The target is a LysR family transcriptional regulator from Burkholderiaceae, possibly a single domain of it.

Target sequence: MPPIDWSHLRYILAVARGGGYAGAGRRLNVDPTVVRRRIRAIESALCFKLFQRALDGRLHPTKACEEVISRAEIVEAQISCLSATVKGLDAQ

Starting nanobody, numbered sequentially along the chain: DVQLVESGGGLVQPGGSLRLSCAASESDFSSYSMAWYRQGPGEQRELVAVISSNGRPDYADSVKGRFTISRDNAKNMVYLLMSNLRPEDTAVYYCNRGSFQPWGQGTQVTVSS

Here is the predicted structure of the unmutated complex.
């Protein structure tokens, strides 16, 4: 498997926040079938499940996925800092 | 629309303490990480601390052991407790959700004798 990159993490976060592939699709402006295919490919490459369907019909992060989400959120925060840093340099 | 309001900054002496607050207006607050950033005079904006959606904190090396990030999901609040402040901590402090959201005005922290 190629190394996990930010695009993979974006999809994982969107599914967690949207409670499913449809919600993630709306957040990413991407068809839900593309979202599902991307998540399944990541799960296959990692050899563990990221989501499981709960009784309420929503996708729920697995325990392993919660660790991935925590790490992805740190990456997300750094990306926001990078954009602000570039704007600050231009303003100086 | 997410609105973020930073407060609690001020002038303190080296070794002093401050507690910064961030009020967020979004209803989906608990689903996102929140972070504190700072920008010193003539410097780039840098990440200071992040608290994940599940409450796990992470810190820049320069503030580890001195700063504590926390959140209150019931009140849509994020806090940064700053202890043992140094002159190099002087900056405008911002909170943000860690995505391409508009930045608030920030709150000025000045550490000077």

Every structure and every statement about binding here comes from computation, and none has been measured.

## Design 1: Y32R

Is the Y32R variant predicted to bind more weakly than the starting nanobody, our first reference, or more strongly? More weakly.

Y32, in the binder's CDR1, rests against the target's R17 and hydrogen-bonds to its R27. With arginine there, no reliable bound structure emerges. A positive charge is probably unwelcome beside these target arginines.

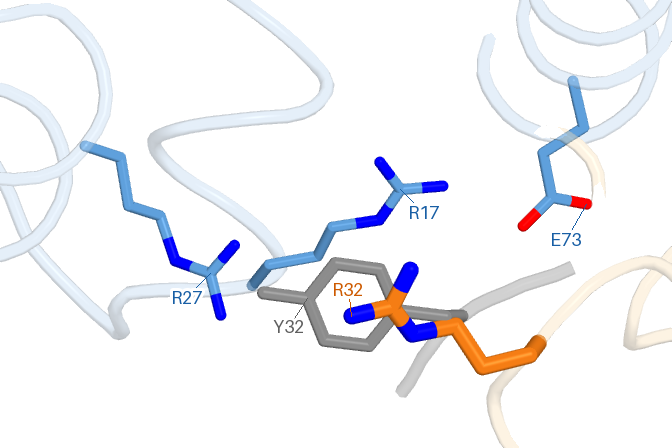
Y32R near the target's R17, R27 and E73, with the old side chain gray, the new one orange and target residues blue. Only one of the repeated predictions is pictured each time, with dashes for its possible hydrogen bonds; some don't hold up in repeat predictions, and the text doesn't count them.

## Design 2: S33G

What is the predicted effect of S33G on binding? An improvement.

S33 in CDR1 lies against the target's E73, whereas glycine hydrogen-bonds to E73 through its backbone. Removing the side chain may let the main chain approach that glutamate more closely. This design becomes the reference.

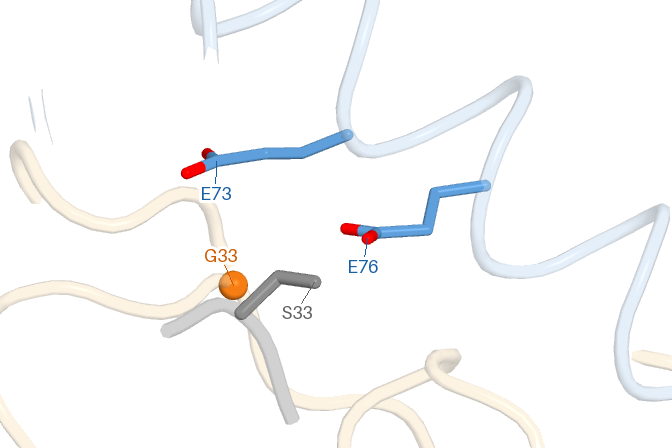
S33G with the target's E73 and E76.

## Design 3: S53T + G98H

Is S53T + G98H expected to bind less well than the reference? Yes, far less well.

S53 in CDR2 hydrogen-bonds to the target's E73 through backbone and side chain, but threonine keeps only the backbone bond. In CDR3, histidine touches the target's E76 and loses the backbone hydrogen bond that G98 makes to the target's S80. Either swap could be responsible, and neither is kept.

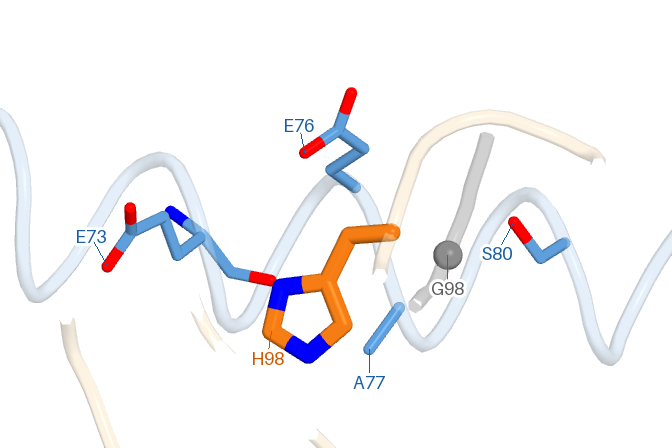
G98H with the target's E73, E76, A77 and S80.

## Design 4: G33R

Would G33R bind more weakly than the reference, or more strongly? Much more weakly, according to the prediction.

G33 offers its backbone to the target's E73, and the arginine variant has no dependable pose. Although nearby target glutamates might seem to invite a positive charge, there is probably too little room for a long side chain.

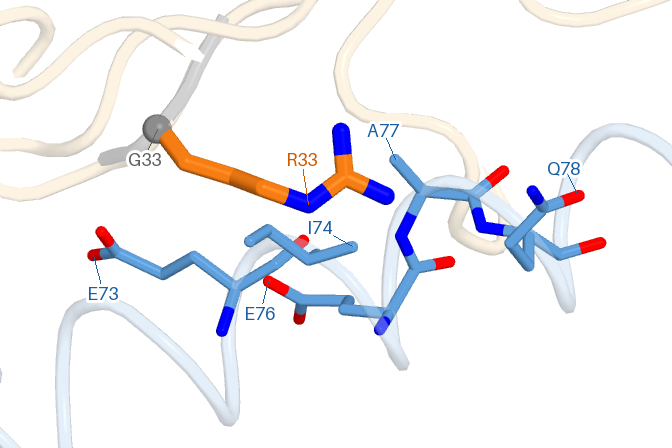
G33R laid onto the earlier design's pose, with the target's E73, I74, E76, A77 and Q78.

## Design 5: Y32G

What does Y32G do to modelled binding? It reduces it.

Glycine only grazes the target's R17 and E73, giving up tyrosine's packing on R17 and hydrogen bond to R27. The binder's F100 also leaves the target's I79. Charge is evidently not the whole story here: the ring and its hydroxyl seem useful in themselves.

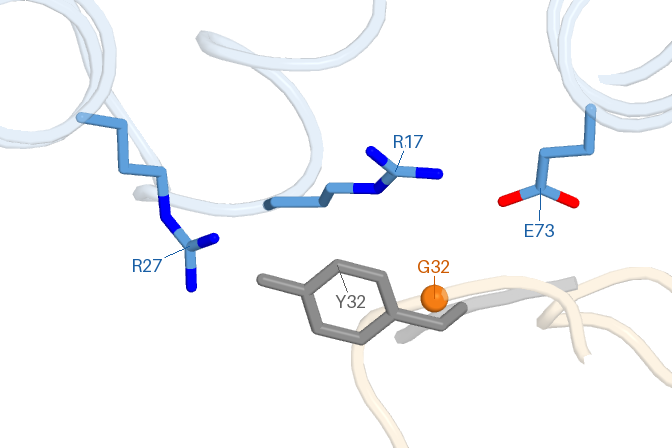
Y32G with the target's R17, R27 and E73.

## Design 6: G98S

Is G98S predicted to bind less well than the reference? No, about as well.

Serine retains the backbone bond to the target's S80, sits against E73, E76 and A77, and hydrogen-bonds to E76. Meanwhile, the binder's S99 loses its backbone bond to S80, and F100 its contact with I79. Gains and losses may cancel, and the reference stands.

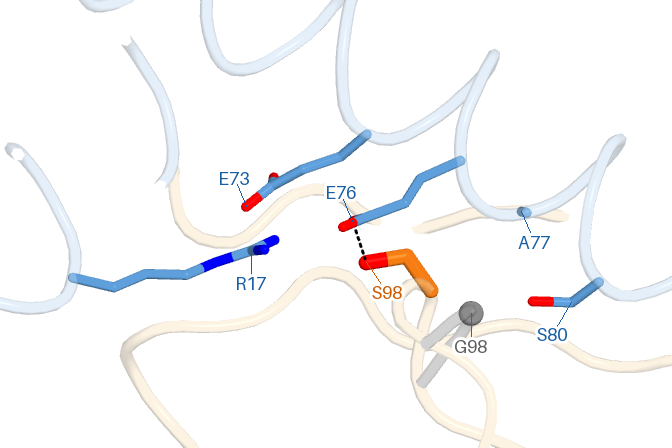
G98S with the target's R17, E73, E76, A77 and S80.

## Design 7: V50I + D58F

Would V50I + D58F bind more weakly or more strongly? Probably neither; the predictions are roughly equal.

The CDR2 residues V50 and D58 both touch the target's I74. Their replacements do too, and I50 also reaches the target's E73. More hydrophobic bulk around an isoleucine is chemically reasonable, but this pair brings no clear benefit and is dropped.

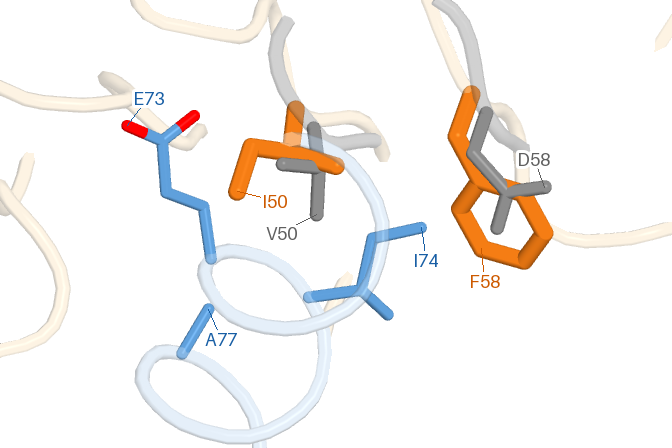
V50I + D58F with the target's E73, I74 and A77.

## Design 8: G98D

What is the computed outcome of G98D? No meaningful shift.

Aspartate preserves the backbone bond to the target's S80 and touches E76, bringing negative charges close together. The binder's S99 and W103 gain contact with S80, while F100 loses I79. Added packing may offset the repulsion. The swap is not kept.

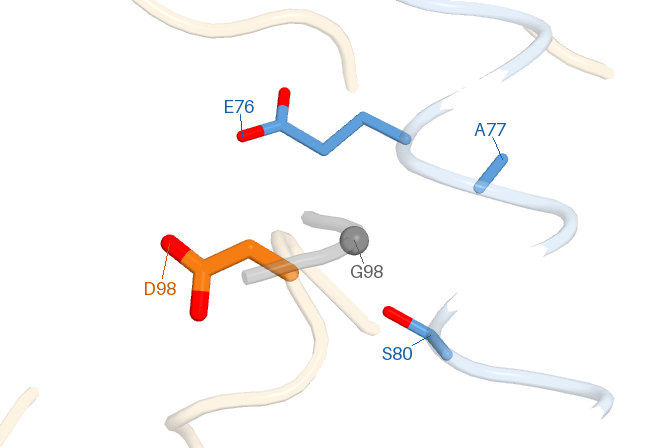
G98D with the target's E76, A77 and S80.

## Design 9: R97H

Does R97H bind less well than the reference? No, it is expected to bind about as well.

R97 in CDR3 only brushes the target's E76, and histidine makes no consistent contact. The binder's F100 again loses the target's I79, suggesting that neither this contact nor the arginine contributes much. The reference is unchanged.

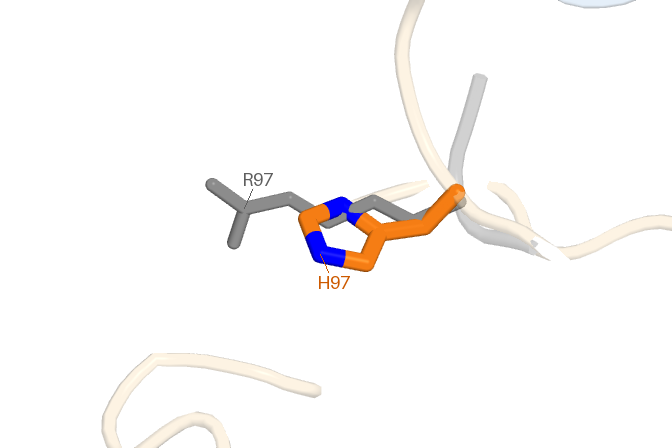
R97H, with no target residue close enough to be drawn.

## Design 10: S31P

Would S31P weaken or strengthen predicted binding? Neither, to any real degree.

S31 in CDR1 hydrogen-bonds to the target's R17 through its backbone. Proline, which still has a backbone carbonyl, retains that bond and adds packing against R17. However, the binder's D28 loses its salt bridge to the target's R27, perhaps cancelling the gain. S31 stays.

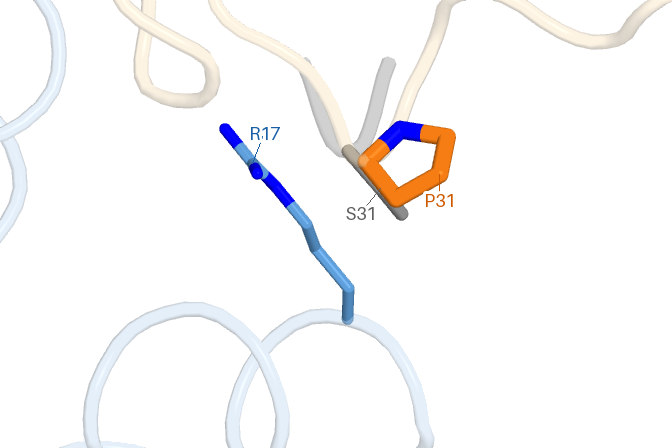
S31P with the target's R17.

## Design 11: S53G

What is the predicted result of S53G? A large reduction in binding.

The backbone bond to the target's E73 survives, but the side-chain hydrogen bond goes with the hydroxyl. No other contact changes, so that hydroxyl appears to be an important partner for the glutamate. The same loss could explain design 3, though G98H remains untested alone.

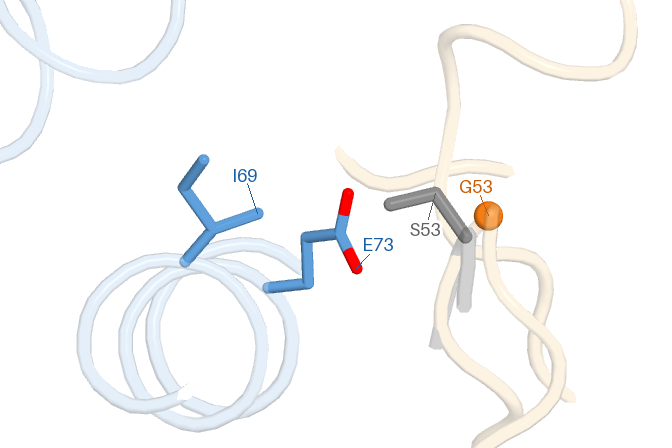
S53G with the target's I69 and E73.

## Design 12: Y32E + S52I

Is Y32E + S52I expected to bind less well than the reference? Yes, less well.

Glutamate still lies against the target's R17 and replaces the hydrogen bond to R27 with a salt bridge. In CDR2, isoleucine keeps serine's contact with the target's S70 and adds I74. Yet the binder loses D28's salt bridge to R27, G33's backbone bond to E73 and V50's contact with I74. The new contacts may displace better ones, but neither swap can be singled out.

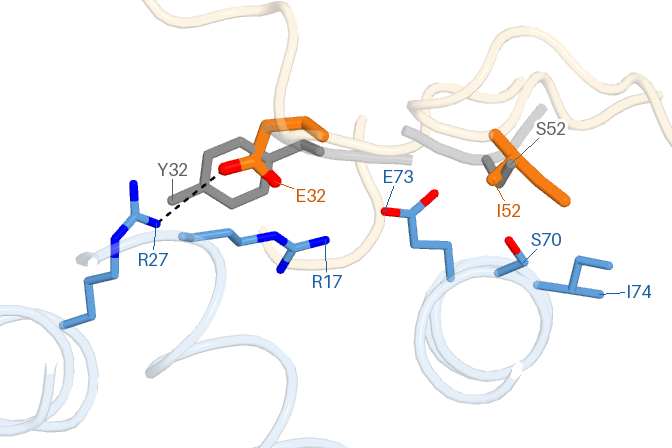
Y32E + S52I with the target's R17, R27, S70, E73 and I74.

## Design 13: G98T

Would G98T bind more weakly than the reference, or more strongly? More strongly, the prediction says.

Threonine keeps the backbone bond to the target's S80, nestles against E73, E76 and A77, and hydrogen-bonds to E76. The binder's N54 gains a hydrogen bond to the backbone of the target's E66, while S99 loses its bond to S80 and F100 leaves I79.

Serine makes the same local contacts without a predicted gain, so threonine's extra methyl may fill the space better or steady the loop. This design becomes the reference.

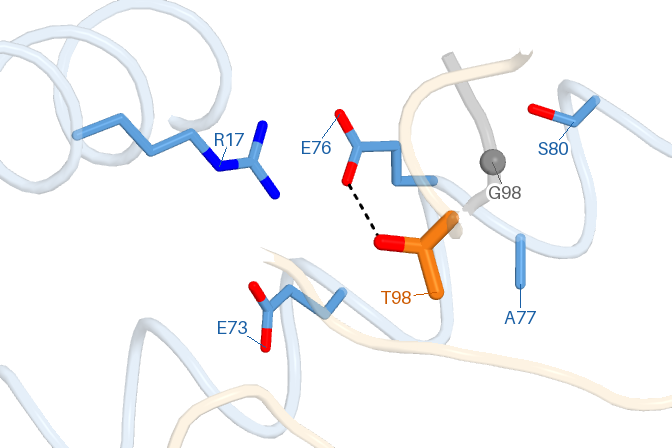
G98T with the target's R17, E73, E76, A77 and S80.

## Design 14: N54H + S99D

What does N54H + S99D do to computed binding? It improves it.

In CDR2, N54 hydrogen-bonds to the target's S70 and the backbone of E66; histidine instead lies against E66 and I69. In CDR3, S99 scarcely reaches the target's R17 and E76, whereas aspartate packs against E76.

The ring's broader surface may help, but an acid beside a glutamate is no obvious advantage, and the credit cannot be divided. Both swaps enter the new reference.

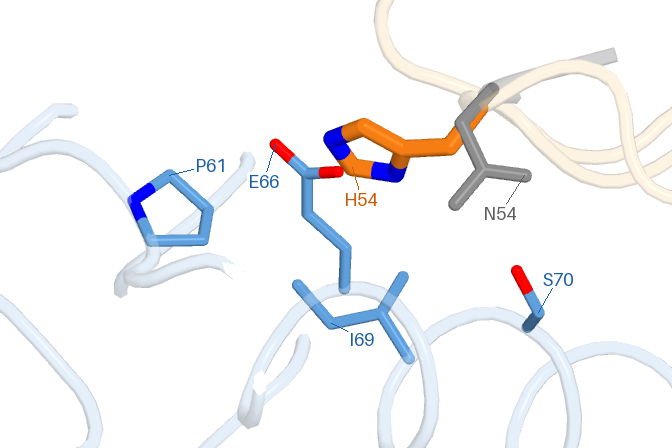
N54H with the target's P61, E66, I69 and S70.

## Design 15: P57L

Is P57L predicted to bind less well than the reference? No, about equally well.

Neither proline nor leucine at this CDR2 position touches the target consistently, which probably explains the tolerance. The binder's neighboring R56 gains contact with the target's R71 and I74, while framework residue R45 loses the target's C81. The swap is not carried forward.

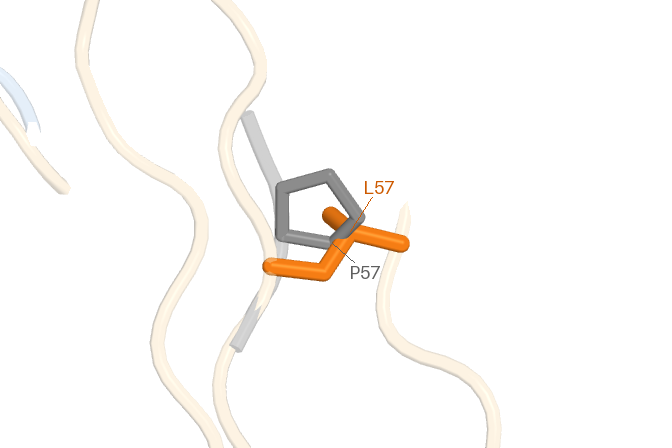
P57L, with no target residue near enough to be drawn.

## Design 16: S31T + R56L

Would S31T + R56L bind more weakly or more strongly? Most likely neither; the computed results are similar.

Threonine preserves the backbone bond to the target's R17. In CDR2, R56 forms a salt bridge with the target's E67 and touches S70, but also sits near the positive R71. Leucine keeps only the S70 contact, so it may shed attraction and repulsion together. The binder's R45 also loses C81. The reference stands.

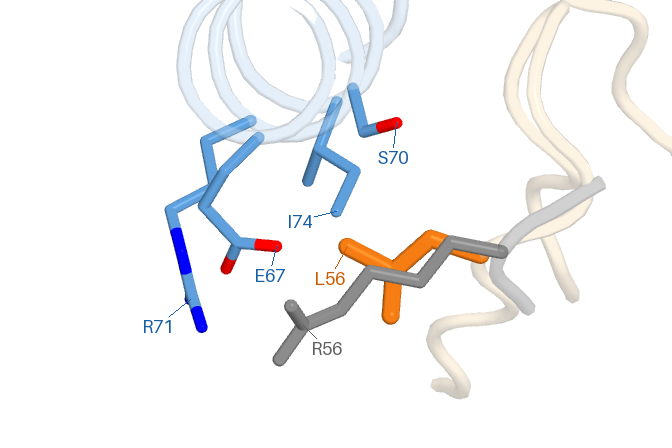
R56L with the target's E67, S70, R71 and I74.

## Design 17: S53N

What is the expected outcome of S53N? A reduction in binding.

Asparagine retains the backbone bond to the target's E73 but, like threonine and glycine, lacks serine's side-chain bond. The binder also loses S31's backbone bond to R17, S52's hydrogen bond to S70 and H54's contact with I69. Polarity alone seems insufficient; serine's size and geometry probably matter.

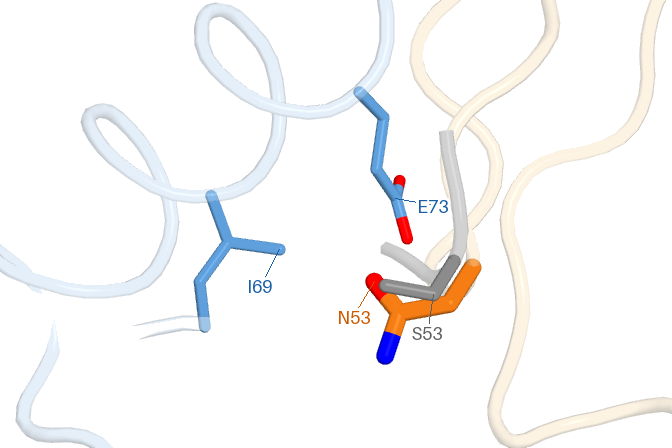
S53N with the target's I69 and E73.

## What the predictions favor

The best design is design 14, carrying S33G + N54H + G98T + S99D. Its interface is confidently modelled, and it is predicted to bind far better than the starting nanobody.

Final sequence: DVQLVESGGGLVQPGGSLRLSCAASESDFSSYGMAWYRQGPGEQRELVAVISSHGRPDYADSVKGRFTISRDNAKNMVYLLMSNLRPEDTAVYYCNRTDFQPWGQGTQVTVSS

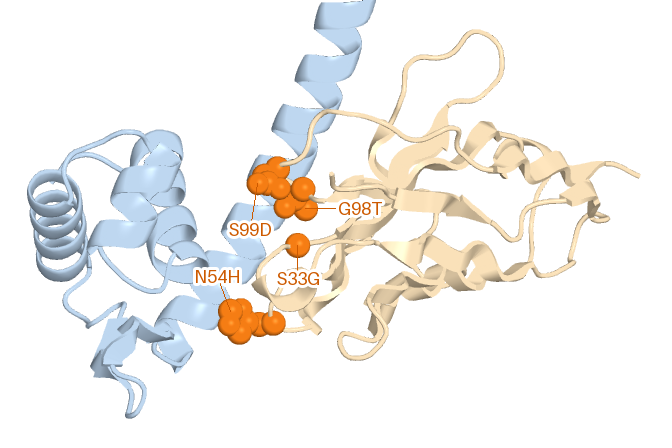
The whole final complex, with the target pale blue, the binder pale orange and side chains that differ from the start as orange spheres.

The predictions favor small, closely fitting binder residues around the target's E73 and E76: glycine at 33 for a backbone hydrogen bond, serine at 53 for its hydroxyl, and threonine at 98 to pack and hydrogen-bond. Beside the target's R17 and R27, they favor tyrosine at 32. H54 and D99 are supported only as a pair.

The binder's framework residues Y37, Q44, R45, L47 and W103 cover the target's helical surface from A77 to T85, though no swap tests them. The changes tried at binder positions 31, 50, 56, 57, 58 and 97, some only in pairs, make little predicted difference.

The predictions argue against arginine at binder positions 32 or 33, stripping away the ring of Y32, replacing S53, and gaining new contacts at the expense of the hydrogen bonds to the target's E73.